# A nanobody against a colicin D immunity domain

The starting design is a nanobody of 126 residues, modelled against a colicin D immunity protein domain-containing protein from Actinomycetes. The target sequence may be just one domain of that protein.

Target: MPENTGVGRQIAALRSFVAGSITGAELESVWFAGRRLAMAQGERVRQPFERMLDDVFFILEDEYCGDPALRGPEDLSDGAMQVRLESELDRLAALDGPP

Starting nanobody: QVQLVESGGGLVQAGDSLRLSCAASGRYANPKRAGWFRQALGKEREFVAVILRDGDTTYYTDSVKGRFTISRDNAKNTVYLQMNSLKPEDTAVYYCARVPGRFNRNSYDPSLIDYWGQGTQVTVSS

In silico complex, binder last:
Amino acid sequence: MPENTGVGRQIAALRSFVAGSITGAELESVWFAGRRLAMAQGERVRQPFERMLDDVFFILEDEYCGDPALRGPEDLSDGAMQVRLESELDRLAALDGPP
Amino acid sequence: QVQLVESGGGLVQAGDSLRLSCAASGRYANPKRAGWFRQALGKEREFVAVILRDGDTTYYTDSVKGRFTISRDNAKNTVYLQMNSLKPEDTAVYYCARVPGRFNRNSYDPSLIDYWGQGTQVTVSS
């Protein structure tokens, strides 16, 4: 993934969070900024990548809160979120070719 | 992946009540935060009310407090706005939306909203 694209930044943020290199709050900040950049630049990706990015959007909005102090009982823990997002990244790794 | 459809708008007289519904369908139809916005002719779209998934946590814009009540039925993926004591200044197209759950607890900026319904017209005559 090209690092200078919004989508590239989104994927890199997911990988960093799964690896434990950034916090959930940092994931949210970088991921949504990458989304805004991708939309502003009209970036297009293949359907499977688009669906994965949509799934991640809804997981972040509906199932997770990156600040543990604001996290509710229905929100995923950081560990559960890492597992969930690793599963999404694995789906992409099974695809040949660029996004 | 999610579609929102508002209904229940109409033409009423000042002092009347209306109940709006927002039915969500598709994937992710039960959002953590759902809200109502409205847009009067020639005006910017503005926040009206928001409700969290617990069904109990709500916030309202000042001009509707005490008159409007937001509620939700998670089993039906539907959000409601009960509008009592309607005034001519409530005349607007009302939109339901998924409201972002980012760390800003009071961020109801319409520019942050990705998913809107098509809107339902409410017209209040004097």

Numbering runs sequentially along each chain, without an antibody scheme. The nanobody sits on a largely helical surface, with V2, Y28, R98 and Y115 gathered around target F58. Its R27, K32, R53 and R98 pair with acidic target side chains.

Every structure and binding effect here is computed, and none is measured. Each mutant alters the nanobody and is compared with the reference, the best design up to that point.

## CDR3 and its neighbouring loops

In CDR3, R102 lies against target F32, near the like charge of target R36, while Y115 covers target F57 and F58. What do R102→W and Y115→W do? The modelled interaction gets weaker, and the mutant cannot be placed reliably. The bulky rings may fit poorly, though either mutation could be responsible.

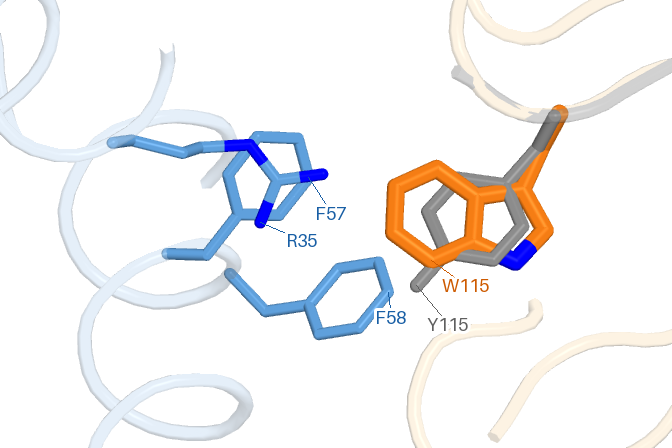
Y115→W near target R35, F57 and F58, with the old side chain gray, the new one orange and target residues blue. Throughout, dashed lines are the polar contacts of just the one model drawn; the text counts only contacts that most of the models share.

Neither L52 in CDR2 nor L112 in CDR3 keeps contact with the target. Can L52→E and L112→E matter? They strengthen the modelled interaction, and this mutant becomes the reference. E52 stays clear, E112 grazes target R36, and R102 gains contact with target E28. An acid near R36 may be favorable, but these light contacts explain little.

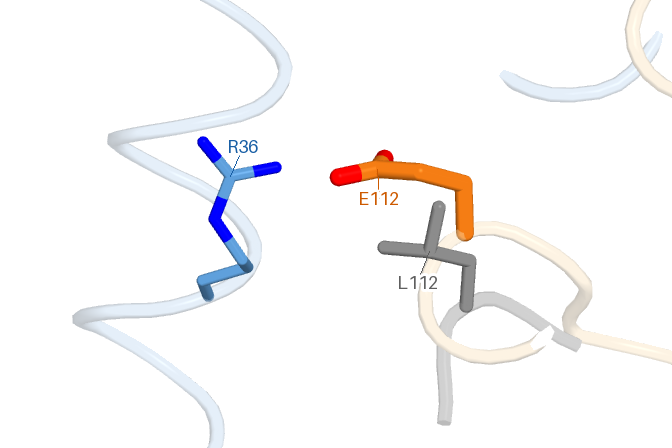
L112→E near target R36.

R53 in CDR2 now only brushes target D62 and E74, as G101 in CDR3 does target E61 and C65. How do R53→F and G101→L fare? The modelled interaction weakens, so the reference stays. F53 loses touch, while L101 meets target D62 and E63 and forms a backbone hydrogen bond with target E61. However, K32 loses its hydrogen bond to target D62 and salt bridge to target D75, which may outweigh the gains.

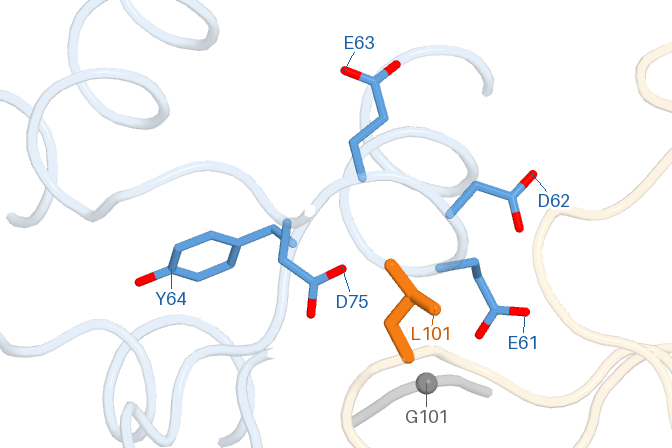
G101→L near target E61, D62, E63, Y64 and D75.

In CDR1, Y28 hydrogen-bonds to target D55 and leans on target F58, while K32 holds target D62 and D75. What if Y28→H and K32→S accompany R53→K at the lightly touching CDR2 position? The modelled interaction becomes far weaker, with no dependable pose. Serine is too short and uncharged to replace lysine's salt bridge, one possible cause among several.

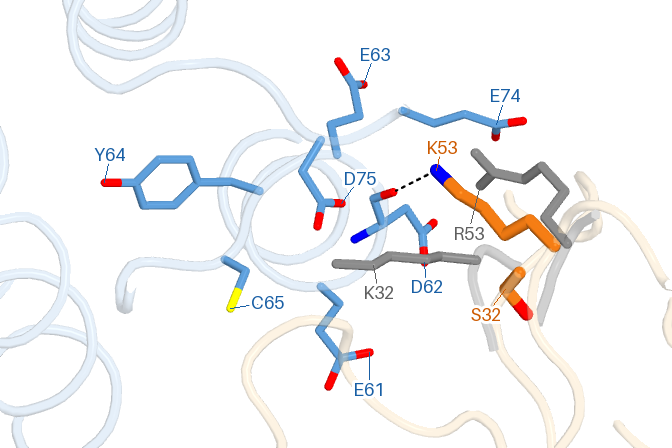
K32→S and R53→K near target D62, E74 and D75.

D56 in CDR2 and R105 in CDR3 make no lasting contact, and N104 skims target L70. What comes of D56→S, N104→R and R105→P? A stronger modelled interaction makes this the new reference. R104 settles against L70, plausibly using its long hydrocarbon stem. S56 and P105 remain off the target, although proline could help by stiffening the loop.

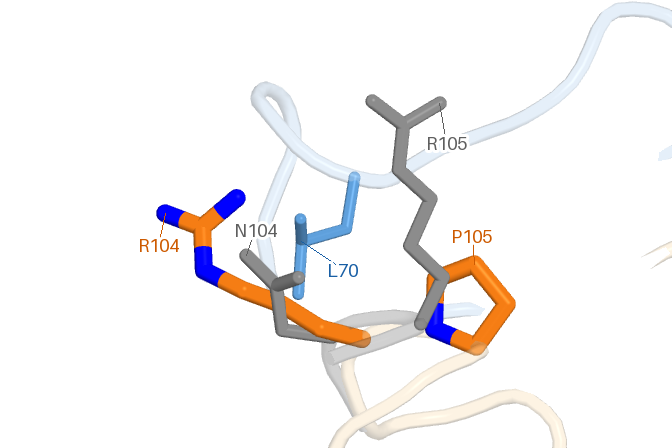
N104→R and R105→P near target L70.

## Around target F58, E61 and D62

Here R53 hydrogen-bonds to the backbone of target D62, and G101 sits at the edge of target E61 and C65. Do R53→K and G101→A shift the balance? The modelled interaction is essentially unchanged, and the reference is kept. K53 drifts off, A101 brushes C65, and K32 loses its backbone hydrogen bond with D62. Neither lost bond seems essential.

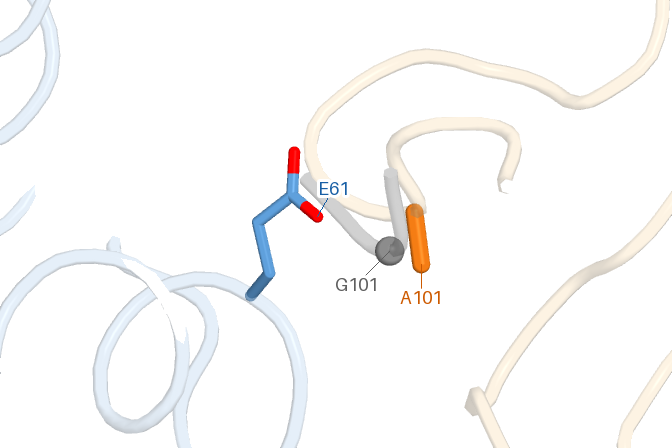
G101→A beside target E61.

P100 in CDR3 lightly touches target E61, and Y115 rests on target F57 and F58. What follows P100→L with Y115→K? The modelled interaction weakens sharply, leaving the pose uncertain. Lysine is probably a poor substitute for a ring against two phenylalanines, and losing proline may also loosen the loop.

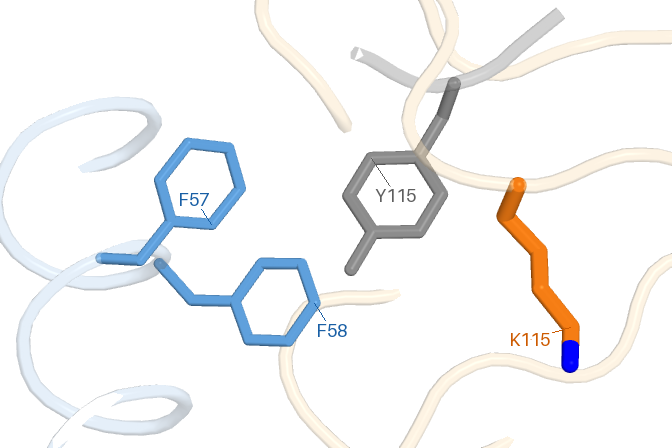
Y115→K beside target F57 and F58.

R27 in CDR1 forms a salt bridge with target D55. R102 has one with target E61 and also contacts target E28 and F32. How about R27→K with R102→Q? The result is a much weaker modelled interaction. K27 keeps its salt bridge, whereas Q102 retains only a glancing contact with E28. That points to the loss of R102's charge and reach as the likelier cause.

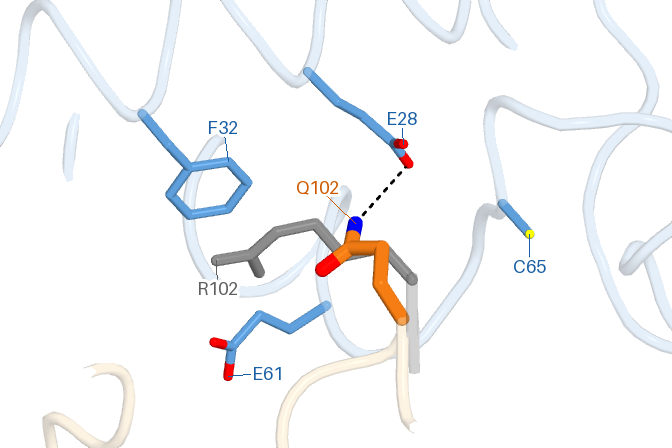
R102→Q near target E28, F32, E61 and C65.

R98 in CDR3 lies along target F58 and pairs with target E61 and D62, whose backbone R53 also binds. What happens with R53→Y and R98→L? The modelled interaction is far weaker, and no trustworthy arrangement emerges. Leucine cannot form R98's salt bridges, a likely cost, though Y53 may contribute.

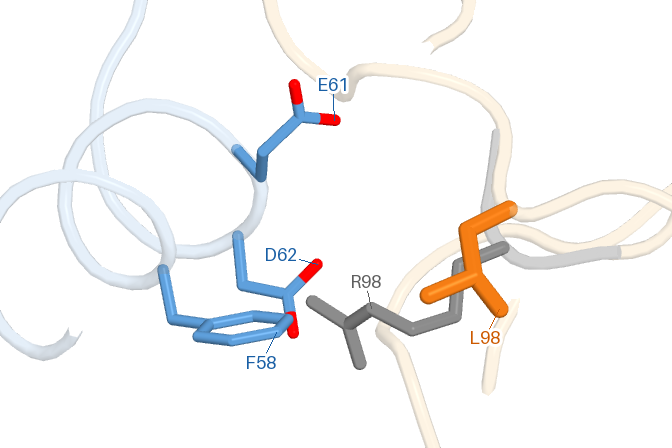
R98→L near target F58, E61 and D62.

R98 and R102 both pair with target E61, besides touching target F58 and F32 respectively. What is the effect of R98→N and R102→Y? It greatly weakens the modelled interaction, and the nanobody's placement becomes unclear. Removing both positive charges probably leaves this acidic stretch without adequate partners.

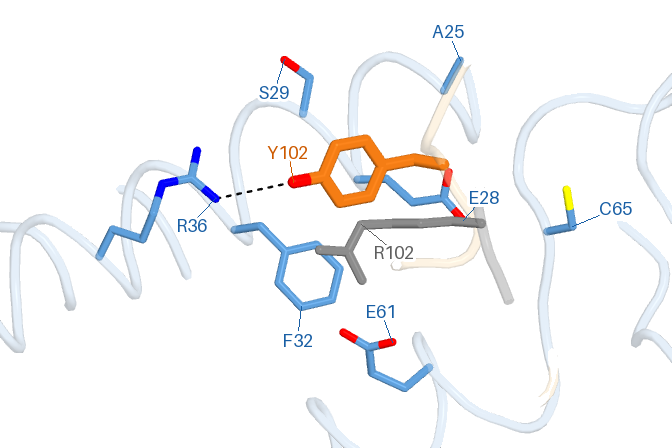
R102→Y near target E28, F32, R36 and E61.

Y28 engages target D55 and F58, while N106 and Y108 in CDR3 have no regular partners. Where do Y28→L, N106→D and Y108→L lead? The modelled interaction holds about level, so the reference stands. L28 keeps the F58 contact without the hydrogen bond, and D106 and L108 stay clear. R27 gains a salt bridge with target D54 and touches F58 as V2 leaves it, a rearrangement that may compensate.

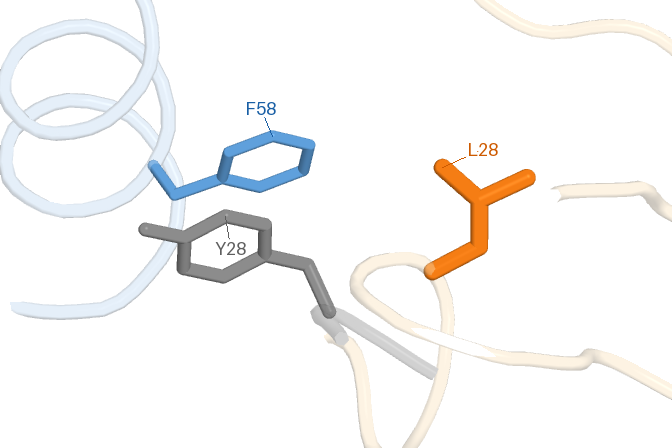
Y28→L beside target F58, with the old binder laid onto the new pose.

With Y28 still on target D55 and F58, and P100 grazing target E61, what do Y28→N and P100→T bring? The modelled interaction gets much weaker. N28 touches F58 and hydrogen-bonds to target D62, and T100 hydrogen-bonds to E61. Meanwhile, R98 loses its salt bridge to E61 and K32 its bond to the backbone of target Y64. New hydrogen bonds apparently do not repay the disturbance.

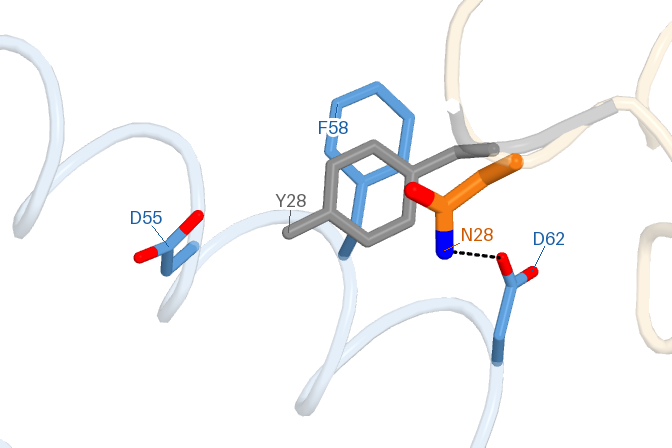
Y28→N near target D55, F58 and D62.

## The patch around target R35 and F57

D114 in CDR3 pairs with target R35 and touches target F57, but sits near the like charge of target E61. R53 binds the backbone of target D62. What results from R53→T and D114→W? The modelled interaction gets stronger, and the mutant takes over as reference.

T53 has no lasting contact, while W114 spreads across target F32, R35, R36, M39 and F57. G101 gains a backbone hydrogen bond with E61 and R102 reaches target C65, although R98 lets go of E61 and K32 of target Y64. Tryptophan probably suits this patch because arginine stems, like methionine and phenylalanine, offer nonpolar surface.

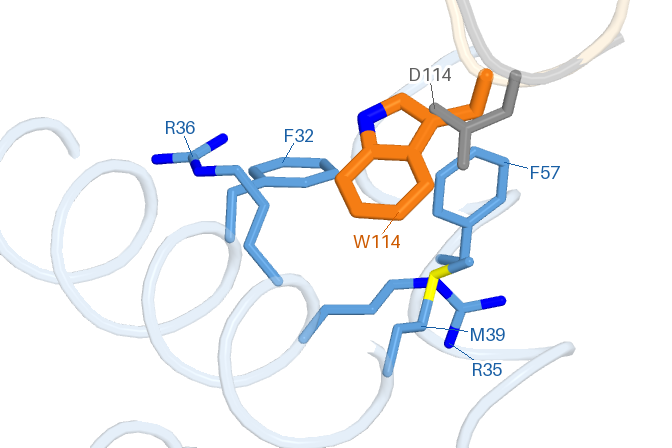
D114→W among target F32, R35, R36, M39 and F57.

K32 holds target D62 and D75, R104 rests on target L70, and W114 covers the patch just described. How do K32→R, R104→S and W114→D compare? They weaken the modelled interaction and are dropped. R32 preserves lysine's contacts, and Q1 gains a hydrogen bond to target D54. But S104 hardly reaches L70, and D114 engages only target R35 and F57. Lost packing at either position could explain it.

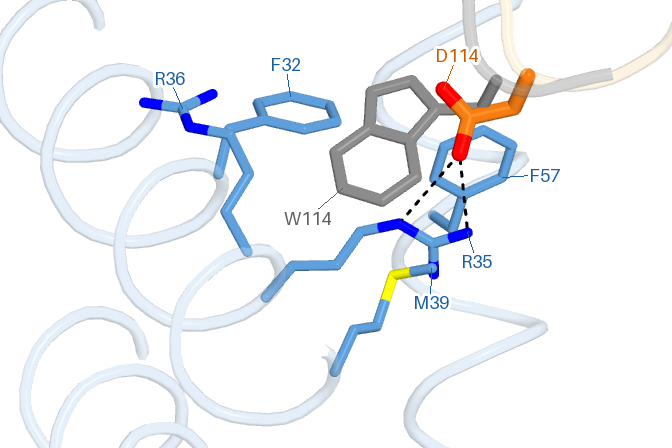
W114→D near target F32, R35, R36, M39 and F57.

## CDR1 and the CDR3 arginines

Y28 contacts target F58 and D55, hydrogen-bonding to the latter, and P31 in CDR1 skims target D62. What do Y28→F and P31→V change? The modelled interaction becomes far weaker. F28 keeps only F58, V31 loses touch, and K32 gives up its bonds to target D62 and D75. Since a mutant with L28 did without that hydrogen bond, a change in CDR1's shape may matter more than the missing hydroxyl.

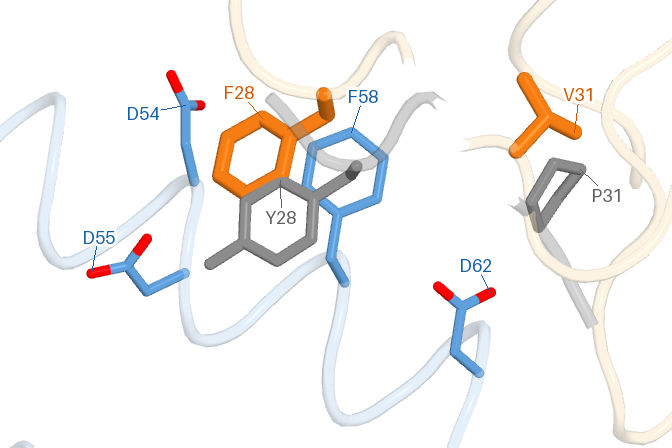
Y28→F and P31→V near target D54, D55, F58 and D62.

R27 pairs with target D55, close to the like charge of target R51. R102 contacts target E28, F32 and C65 and pairs with target E61. What about R27→Y and R102→W? A much weaker modelled interaction follows. Y27 hydrogen-bonds to target D54 and meets target F58, while W102 keeps only E28. R98 regains E61 as P100 slips off it. The rings seem unable to replace the arginines' salt bridges and reach.

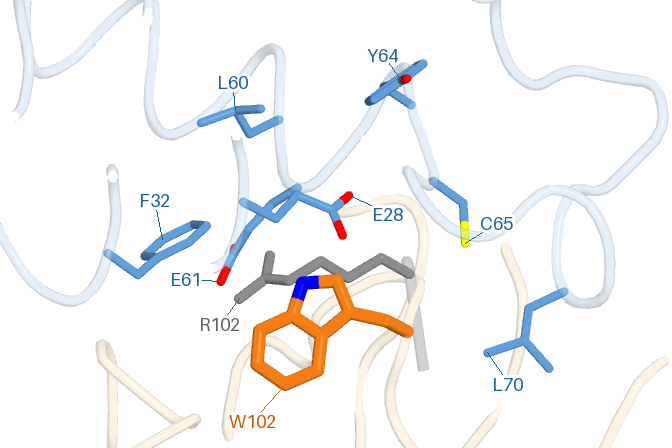
R102→W near target E28, F32, E61 and C65.

R27 pairs with target D55, R98 engages target F58 and D62, and P100 presses against target E61. How does the design respond to R27→L, R98→S and P100→I? Its modelled interaction weakens greatly, and its position is unresolved. None of the replacements can form a salt bridge, which may be why.

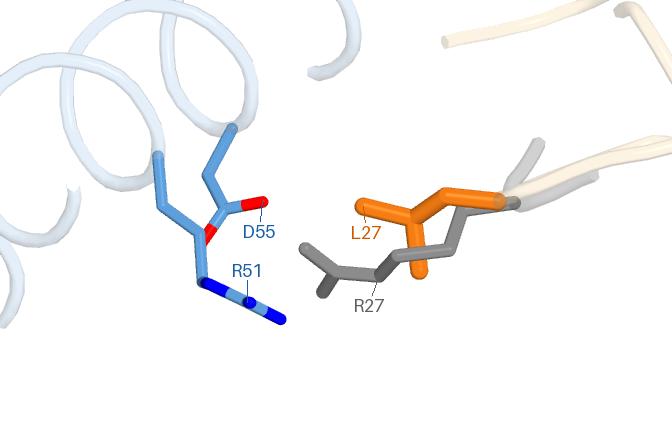
R27→L near target R51 and D55, with the mutant laid onto the earlier design's pose.

R27 and Y28 share target D55, while Y28 and R98 share target F58. What happens under R27→G, Y28→H and R98→E? The modelled interaction is much weaker, without a credible pose. Glycine removes a charged partner for D55, and glutamate would probably repel target D62, which R98 attracts.

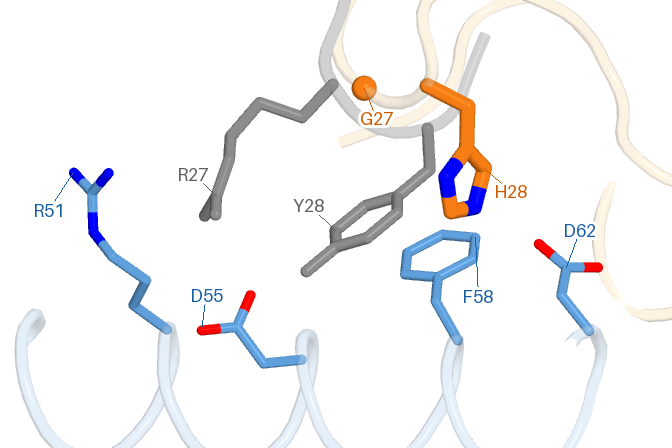
Y28→H and R27→G near target R51, D55, F58 and D62, with the mutant laid onto the earlier design's pose.

R27, R98 and P100 face target D55, D62 and E61 respectively. What do R27→K, R98→Y and P100→K yield? The modelled interaction gets far weaker, and no pose can be trusted. K27 kept its salt bridge in an earlier mutant, so suspicion falls on the other two mutations. Positive charge at position 100 apparently does not make up for its loss at 98.

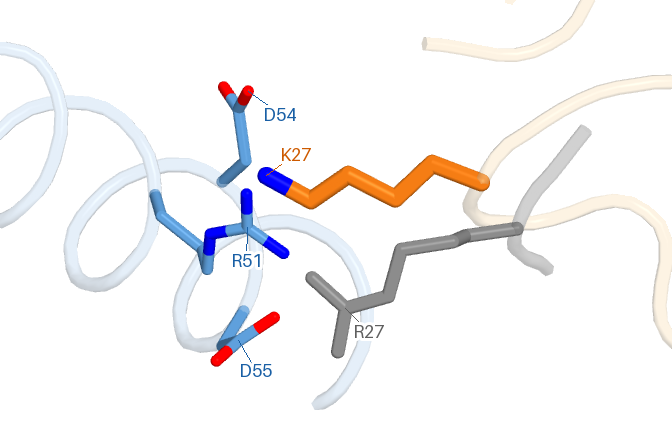
R27→K near target R51, D54 and D55, with the mutant laid onto the earlier design's pose.

## What this target wants

The best design carries L52→E, R53→T, D56→S, N104→R, R105→P, L112→E and D114→W. Its modelled interaction is far stronger than the starting design's, and its interface is predicted with confidence.

Final nanobody: QVQLVESGGGLVQAGDSLRLSCAASGRYANPKRAGWFRQALGKEREFVAVIETDGSTTYYTDSVKGRFTISRDNAKNTVYLQMNSLKPEDTAVYYCARVPGRFRPNSYDPSEIWYWGQGTQVTVSS

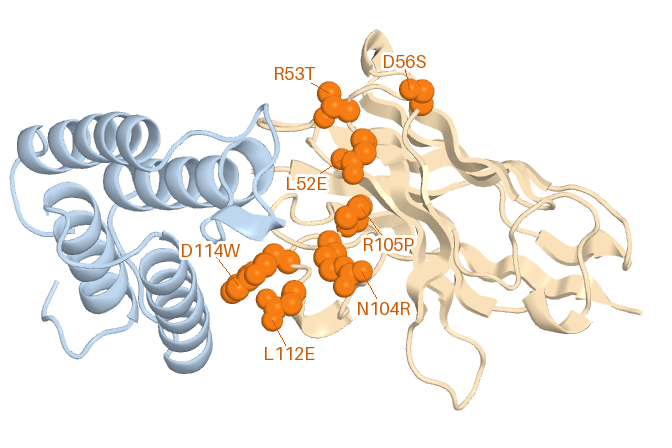
The whole final complex, with the target pale blue, the binder pale orange and side chains that differ from the start as orange spheres.

Because mutations came in groups, the role of each position is an inference. The predictions favor long, positive side chains facing the target's acids: R27 at D55, K32 at D62 and D75, R98 at D62, and R102 at E61. They also favor nonpolar coverage: Y28 on target F58, Y115 on target F57 and F58, W114 across the patch around target M39, and the stem of R104 on target L70. Leucine appears tolerable at binder position 28, and position 53 need not touch the target.

The predictions argue against replacing R98, R102 or Y115, putting a small polar residue at 28, or exchanging P31 or P100, which may hold the loops in shape. They favor keeping position 101 small, and adding packing where the surrounding network of salt bridges largely survives.